Client: Which surface of the target does the binder cover?

Consultant: A helical face of a periplasmic heavy metal sensor from Campylobacterota, along with neighbouring loops. It is a greasy patch bordered by positive side chains. All structures and binding effects here are computed predictions, not measurements.

Client: The target sequence, possibly a single domain of the protein, is MLKKSKYLLSAALLGLLVSFTPASQLEAAPMKKGSKPFLIQNPNLPHLTMLVKKMWDSKELALTPKQKKELLQVRKQTLSSVMGLKKKIMPLEQKIAKLSQQGVAPQELKSLVDKVASYKAQATMTHLQCIYDTKKILSKEQLRTLLHK

The starting 72-residue minibinder is MSDDDRDFFQMMIRQLEQRVKDNMTPRMAEIFRELRRAVERGGEGSVERIKDLFLELHDEMAENNLDVGEFL

The predicted pose of the binder on its target:
Amino acid sequence: MLKKSKYLLSAALLGLLVSFTPASQLEAAPMKKGSKPFLIQNPNLPHLTMLVKKMWDSKELALTPKQKKELLQVRKQTLSSVMGLKKKIMPLEQKIAKLSQQGVAPQELKSLVDKVASYKAQATMTHLQCIYDTKKILSKEQLRTLLHK
Amino acid sequence: MSDDDRDFFQMMIRQLEQRVKDNMTPRMAEIFRELRRAVERGGEGSVERIKDLFLELHDEMAENNLDVGEFL
Repeated sequence: MLKKSKYLLSAALLGLLVSFTPASQLEAAPMKKGSKPFLIQNPNLPHLTMLVKKMWDSKELALTPKQKKELLQVRKQTLSSVMGLKKKIMPLEQKIAKLSQQGVAPQELKSLVDKVASYKAQATMTHLQCIYDTKKILSKEQLRTLLHK
Repeated sequence: MSDDDRDFFQMMIRQLEQRVKDNMTPRMAEIFRELRRAVERGGEGSVERIKDLFLELHDEMAENNLDVGEFL
């Protein structure tokens, strides 16, 4: 009785099991709550405001009182702008979803989709402006500290 | 504050409470109470106070390693 071919199949099966470990991590990777971000997710476009907040009172970052005041204004303006865009985006997305569930053809949704896309582009521009304004307030040494820490 | 603003802020409060639900700190809970009171009052300056409270909530969420989403 030659079971040697079954051992070779078992070795191939072990290879598949090893790949399943990474695949199970990939397959089981959940969609995050709020997993519909309308901002670009890229490590070269960091959320600088969160990085600055984490080191707000650190001696290493050494924010001055003037810098803290200016950074807070950038954060408030950015929040206000993004909140205003979310207020416009959310009802449009809900309307698109409702019409789609009712079987409306995608071509008939184009104007709504285009409007949502325009608001999401404005949100991206707001994020880029926030990064730009934050970098202008910080010294080059402070920025290096935030991005390489 | 307009009825549209009030409805929007109430929706944002509900979404953020759900996001922090199992990770609510006493400070977050106080900020949510302050948010609800400010929305209910709705007088002059309430929108600016609400925005300041959302910024404070963002800071508290970030200190607790919670995802703050697109608008926080």

How do they meet?

Consultant: Binder Phe8, Phe9, Met12, Phe54 and Phe71 gather around target Met83. Binder Asp5, Asp52 and Asp59 form salt bridges with target Lys87, Lys76 and Arg75, respectively.

Client: In the first round, does the binder hold the target less or more avidly with p.Lys51Leu and p.His58Glu?

Consultant: More avidly, by prediction, and this becomes the best design so far. Both sit in binder helix 3. Leu51 gives up lysine's hydrogen bond to target Ser80 but lies against both Ser80 and Leu79. Glu58 forms a salt bridge with target Arg75, which histidine only grazed. Both suit their neighbours chemically, but they arrive together and the binder shifts, so neither takes sole credit.

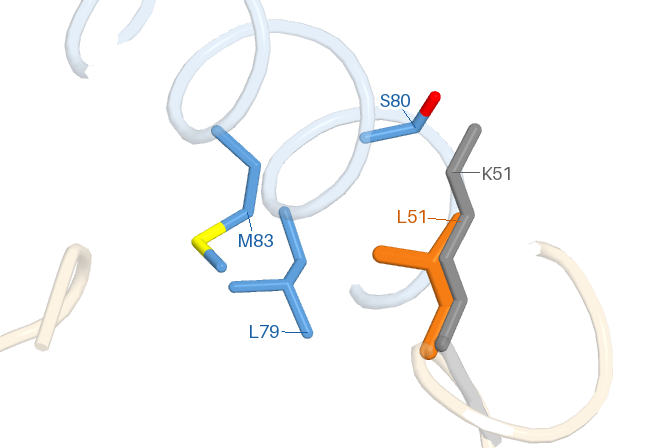
The p.Lys51Leu replacement near target Leu79, Ser80 and Met83, with the old side chain gray, the new one orange and target residues blue. Dashes in these pictures mark polar contacts in a single prediction; a bond that most other predictions lack is treated as absent in the text.

Client: Imagine the best design so far with p.Met12Asn and p.Phe54Val. How does its affinity compare?

Consultant: Predicted affinity is lower. Binder Met12, in helix 1, and Phe54, in helix 3, both leave target Met83. Asn12 hydrogen-bonds to target Lys86, and the smaller Val54 meets target Leu79. Uncovering the greasy methionine plausibly costs more than these contacts repay.

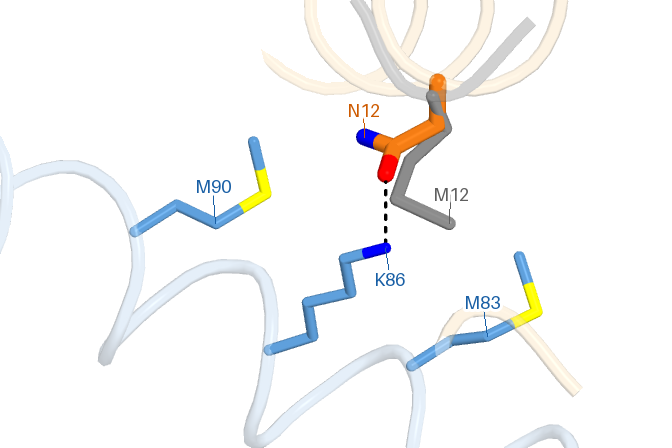
The p.Met12Asn replacement near target Met83, Lys86 and Met90.

Client: Quick check on p.Leu72His: gain, loss or wash?

Consultant: A predicted wash. The binder's last residue trades a backbone hydrogen bond to target Lys86 for contact with target His47. This loop end seems to have alternative resting places.

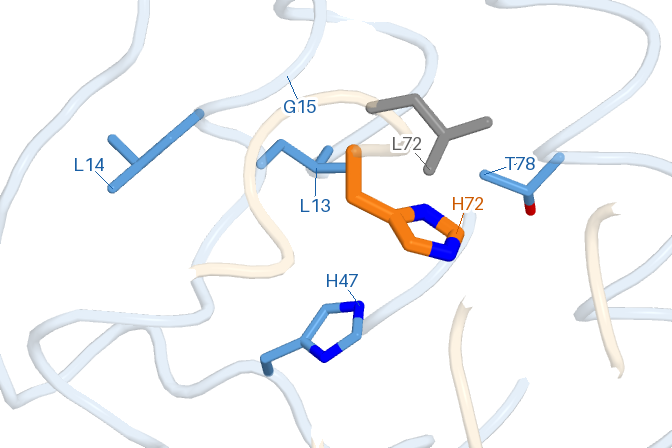
The p.Leu72His replacement near target His47 and Thr78, with the old binder overlaid on the new pose.

Client: How does binding shift with p.Phe71Leu?

Consultant: It is not expected to shift. Phe71, in the binder's tail loop, rests against target Thr78, Val82 and His127, while leucine only brushes Leu79 and Val82. The ring appears dispensable in this design.

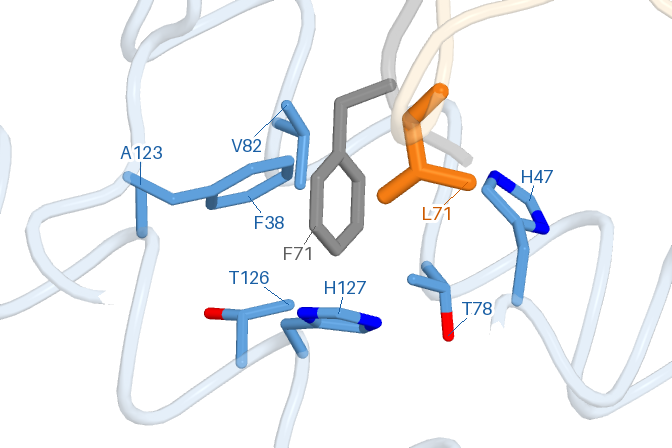
The p.Phe71Leu replacement near target Thr78, Val82 and His127.

Client: Which direction does binding move with p.Leu51Ala?

Consultant: Downward, in the prediction. Binder Leu51 covers target Leu79 and Ser80, whereas alanine scarcely reaches Leu79. A methyl group is probably too short to fill this space.

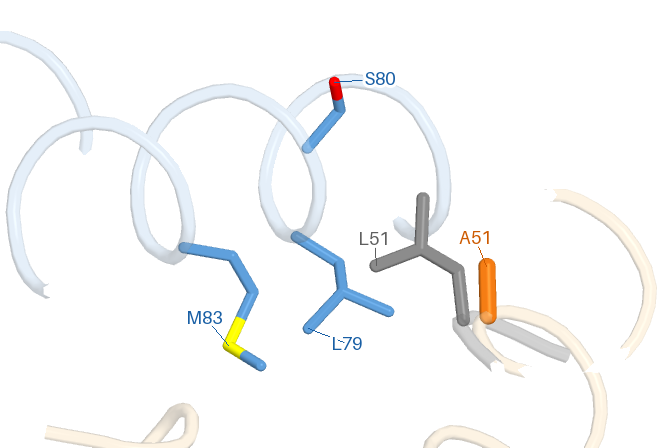
The p.Leu51Ala replacement near target Leu79, Ser80 and Met83.

Client: Does p.Gly69Ser help or hurt?

Consultant: Neither, as modelled. Gly69 in the binder's tail skims target Lys36 and His47. Serine hydrogen-bonds to the backbone of target Gly34, but binder Phe71 leaves target Thr78 and Val82, perhaps cancelling any benefit.

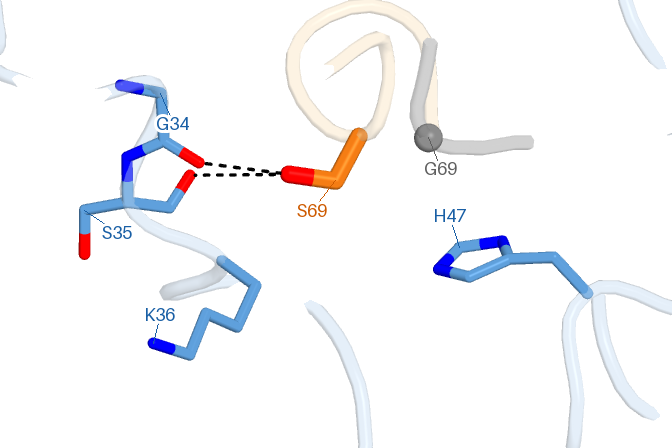
The p.Gly69Ser replacement near target Gly34, Lys36 and His47.

Client: Does the p.Leu51Met variant bind less or more avidly than the best design so far?

Consultant: About equally, by prediction. Binder Met51 keeps leucine's contacts with target Leu79 and Ser80 and extends to Met83. Together with the alanine result, this suggests that sufficient nonpolar bulk matters more than exact shape.

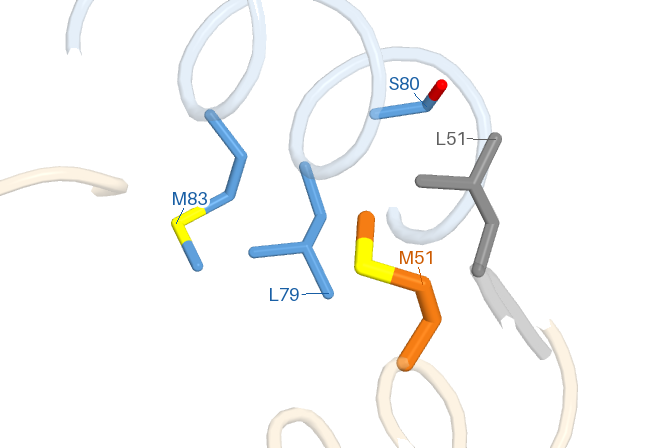
The p.Leu51Met replacement near target Leu79, Ser80 and Met83.

Client: Suppose the only differences are p.Phe8Tyr and p.Phe54Thr. What happens to affinity?

Consultant: Predicted affinity is far lower, and no reliable bound arrangement emerges. Binder Phe8, in helix 1, normally lies against target Met83, Lys86, Lys87 and Met90, and Phe54 also covers Met83. Adding hydroxyl groups and removing a ring may spoil this greasy cluster, though I cannot separate the replacements.

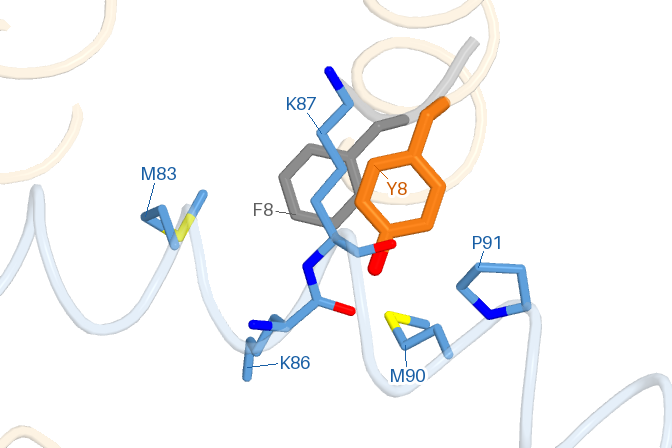
The p.Phe8Tyr replacement near target Met83, Lys86, Lys87 and Met90, with the variant overlaid on the earlier design's pose.

Client: Is p.Leu72Phe a gain, a loss or a wash?

Consultant: A wash, as computed. Binder residue 72 moves its backbone hydrogen bond from target Lys86 to Lys36, and its ring settles against Lys36, Leu39 and His47. As with histidine, the tail relocates without evident benefit.

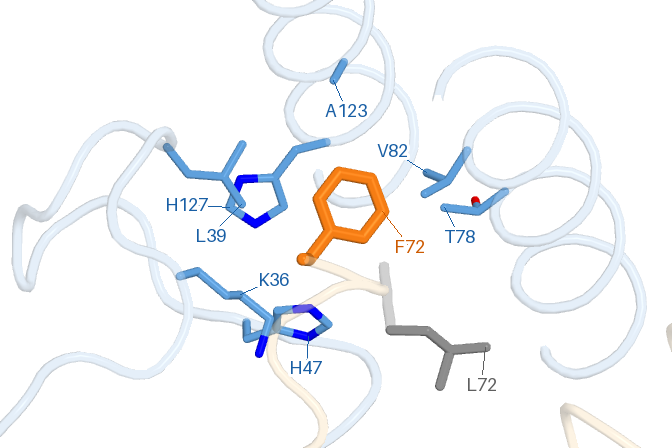
The p.Leu72Phe replacement near target Lys36, Leu39 and His47, with the old binder overlaid on the new pose.

Client: What happens to binding if the binder takes on p.Glu58Ser?

Consultant: It is predicted to hold steady. Binder Ser58 replaces the salt bridge to target Arg75 with a hydrogen bond. The charge seems optional, which hints that Leu51 matters more in the first round's pair.

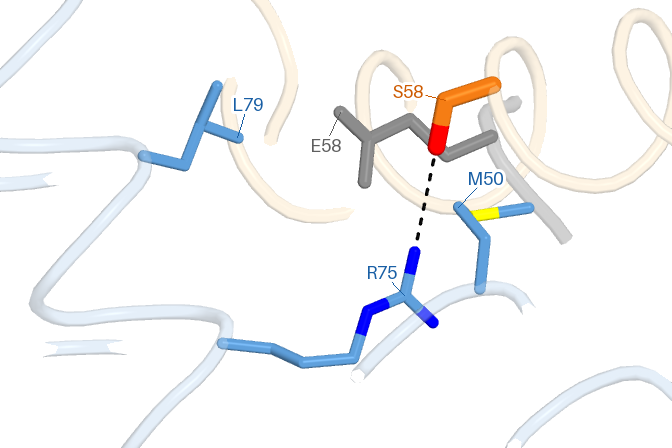
The p.Glu58Ser replacement near target Met50, Arg75 and Leu79.

Client: Which way does binding go with p.Glu70Ala and p.Phe71Met?

Consultant: It stays flat in the prediction. Binder Glu70's hydrogen bonds to target Thr49 and His127 disappear, as does Phe71's seat on target Thr78 and Val82. The new side chains make only glancing contacts around target Lys86, so these tail interactions apparently contribute little here.

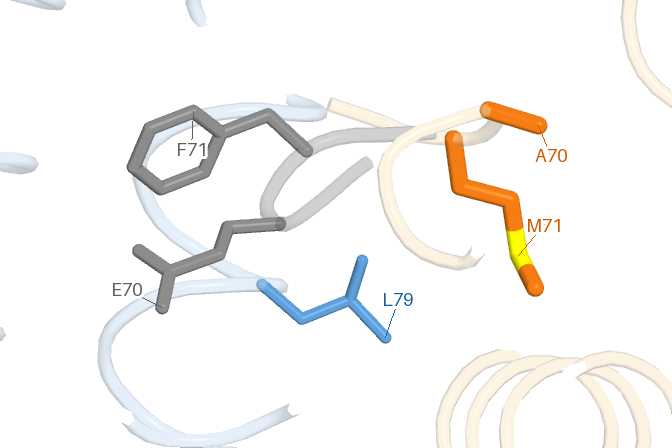
The p.Phe71Met and p.Glu70Ala replacements near target Leu79, with the old binder overlaid on the new pose.

Client: Do p.Glu58Tyr and p.Asp59Gln help or hurt?

Consultant: They are predicted to hurt badly, leaving no trustworthy model of the complex. Binder Glu58 pairs with target Arg75, and Asp59 with both Arg75 and Lys53. Removing both acids, or adding a bulky ring, may upset this positive edge.

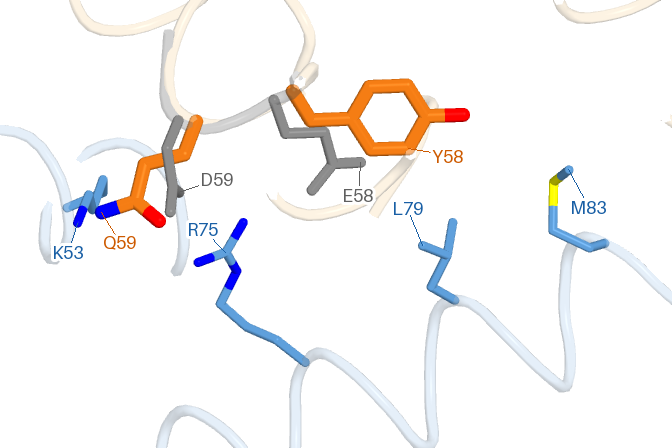
The p.Asp59Gln and p.Glu58Tyr replacements near target Lys53 and Arg75, with the variant overlaid on the earlier design's pose.

Client: With p.Asp59Gln alone, is binding less or more avid?

Consultant: About equally avid, as modelled. Binder Gln59 loses the salt bridges but hydrogen-bonds to the backbone of target Lys53 and leans on Lys53 and Trp56. The previous round's collapse therefore seems to need Tyr58, whether through its bulk or through the loss of both charges.

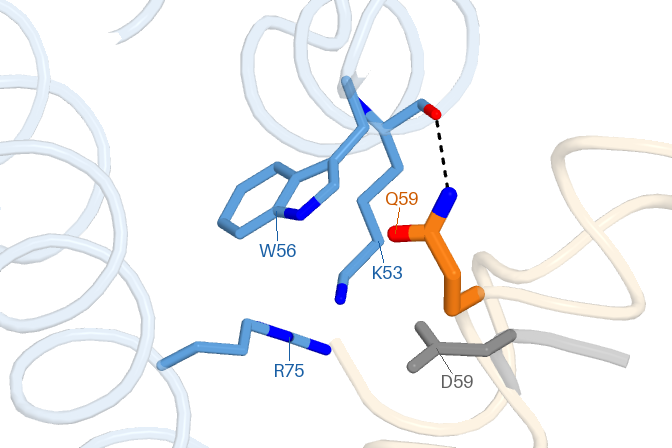
The p.Asp59Gln replacement near target Lys53, Trp56 and Arg75.

Client: Picture a version with p.Glu63Ile and p.Phe71Lys. How does its affinity compare?

Consultant: Lower, by prediction. Binder position 63, in helix 3, has no lasting target contact either way, and Lys71 abandons phenylalanine's contacts. Leucine and methionine are tolerated at 71, so a positive charge near this lysine-rich surface is a suspect, though Ile63 may contribute.

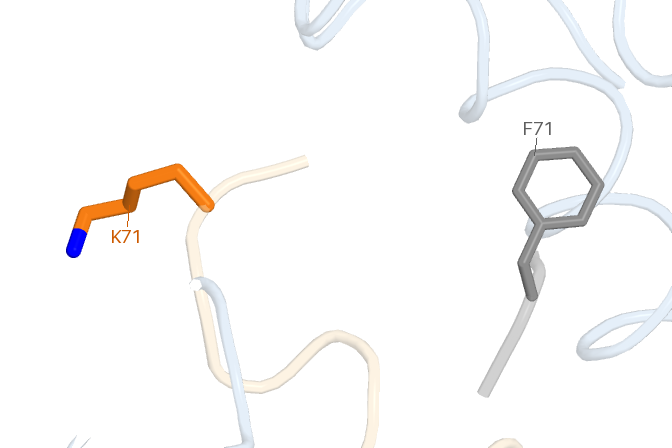
The p.Phe71Lys replacement, with the old binder overlaid on the new pose and no target residue close enough to draw.

Client: And p.Asn65Gln with p.Leu72Phe: gain, loss or wash?

Consultant: A computed wash. Binder loop residue 65 loses a faint contact with target Lys54. Phe72 gives up the backbone bond to target Lys86 and this time lands on Leu79, again suggesting a mobile tail.

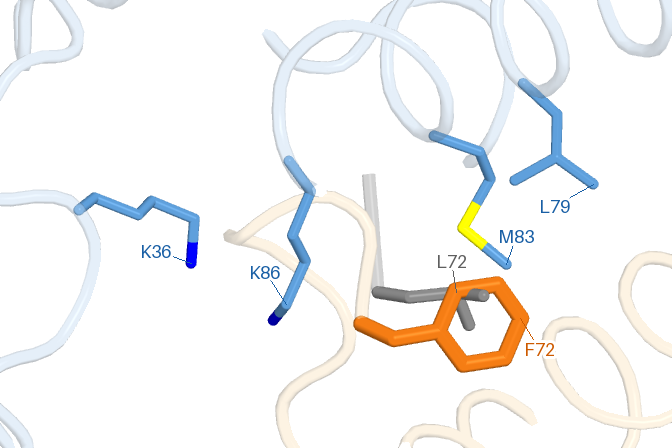
The p.Leu72Phe replacement near target Leu79, Met83 and Lys86.

Client: How does binding respond to p.Phe9Tyr?

Consultant: It is predicted to strengthen, making this the best design so far. In this background neither side chain at binder position 9, in helix 1, touches the target consistently, so direct contacts do not explain it. The binder does resettle: its Glu70 engages target Pro37 and the backbone of Phe38, and its Leu55 gains a backbone hydrogen bond to target Arg75. The benefit may be indirect.

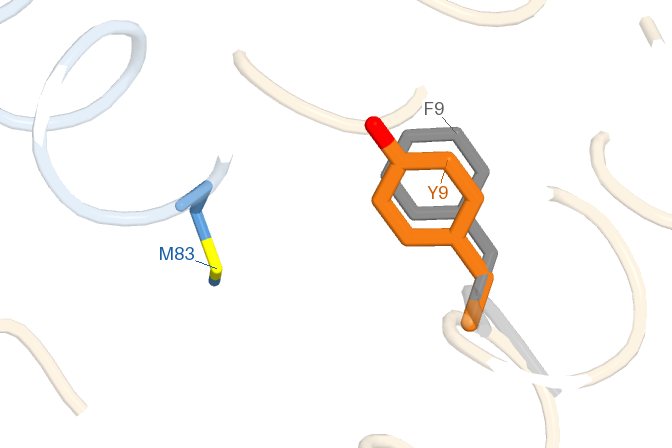
The p.Phe9Tyr replacement near target Met83.

Client: In which direction does p.Glu48Asp move binding?

Consultant: Upward, as computed, so it joins Tyr9 in the best design so far. Both acids at this position in binder helix 3 form a salt bridge with target Lys76. The shorter one might lose less flexibility on pairing, but the contacts reveal no difference.

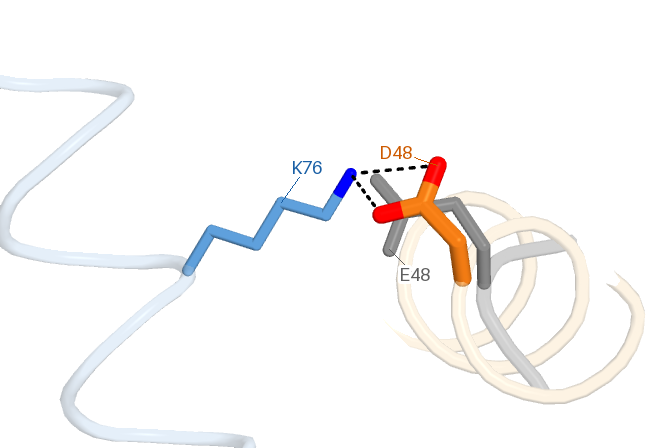
The p.Glu48Asp replacement beside target Lys76.

Client: Do p.Leu51Gln and p.Glu70Trp help or hurt?

Consultant: They hurt, by prediction. Binder Gln51 hydrogen-bonds to the backbone of target Lys76 but leaves Leu79 and Ser80. Trp70 moves to target Thr78 and Val82, giving up glutamate's hydrogen bonds to target Gln41 and the backbone of Phe38 and Leu39. Binder Asp48 and Asp52 also lose their salt bridges to Lys76. Either replacement could be responsible.

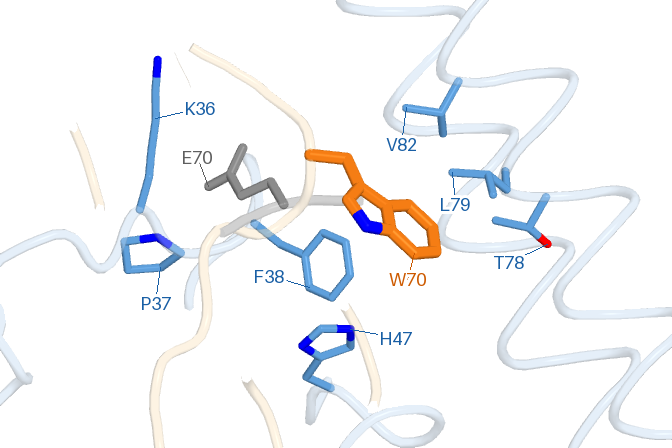
The p.Glu70Trp replacement near target Pro37, Phe38, Thr78 and Val82.

Client: Is the variant with p.Val68Thr and p.Phe71Leu less or more avid?

Consultant: Less avid, as modelled. Binder Thr68 loses valine's light touch on target Met50, Leu71 remains loosely placed, and binder Glu70 loses its bonds to the target loop's backbone. Leu71 is neutral in the earlier design, so either Thr68 is costly or the resettled tail now depends on the ring.

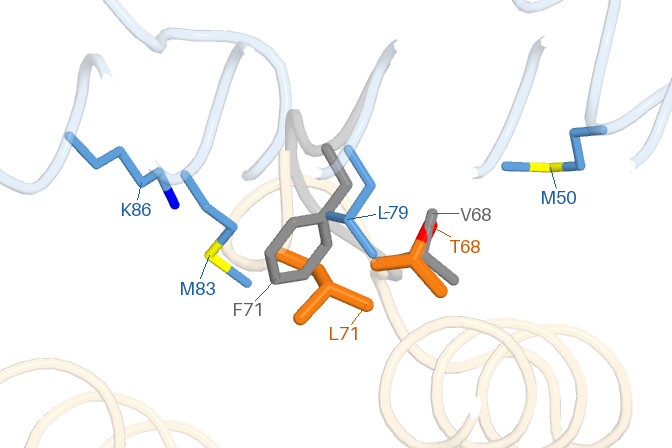
The p.Phe71Leu and p.Val68Thr replacements near target Met50, Leu79, Met83 and Lys86, with the old binder overlaid on the new pose.

Client: Which design comes out best overall?

Consultant: The one carrying p.Phe9Tyr, p.Glu48Asp, p.Lys51Leu and p.His58Glu. It is predicted to bind far better than the start, with a confidently modelled interface. Its sequence is MSDDDRDFYQMMIRQLEQRVKDNMTPRMAEIFRELRRAVERGGEGSVDRILDLFLELEDEMAENNLDVGEFL

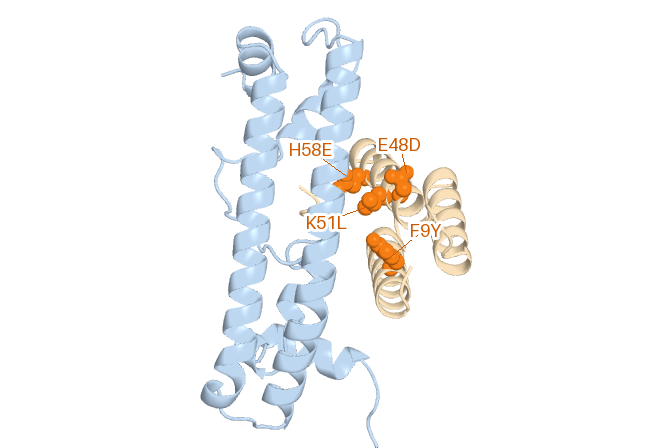
The whole final complex, with the target pale blue, the binder pale orange and side chains that differ from the start as orange spheres.

Client: So what does this target want from a binder?

Consultant: The predictions favor a nonpolar centre. Binder Phe8, Met12 and Phe54 cover target Met83, Met11 meets target Met90, and Leu55 and a leucine or methionine at 51 cover target Leu79.

Around that centre they favor acids: binder Asp5 facing target Lys87, Asp48 and Asp52 facing Lys76, and Glu58 and Asp59 facing Arg75, with Asp59 also reaching Lys53. Either 58 or 59 alone can take a modest neutral polar side chain. Tyrosine is preferred at binder position 9, perhaps for indirect reasons.

The binder's tail is mostly permissive, though in the final design its Glu70 grips the target loop and is worth keeping. The predictions argue against shrinking residue 51 and, on evidence from paired replacements, against smaller or more polar residues in the centre, lysine at 71, and tyrosine at 58 with a neutral 59.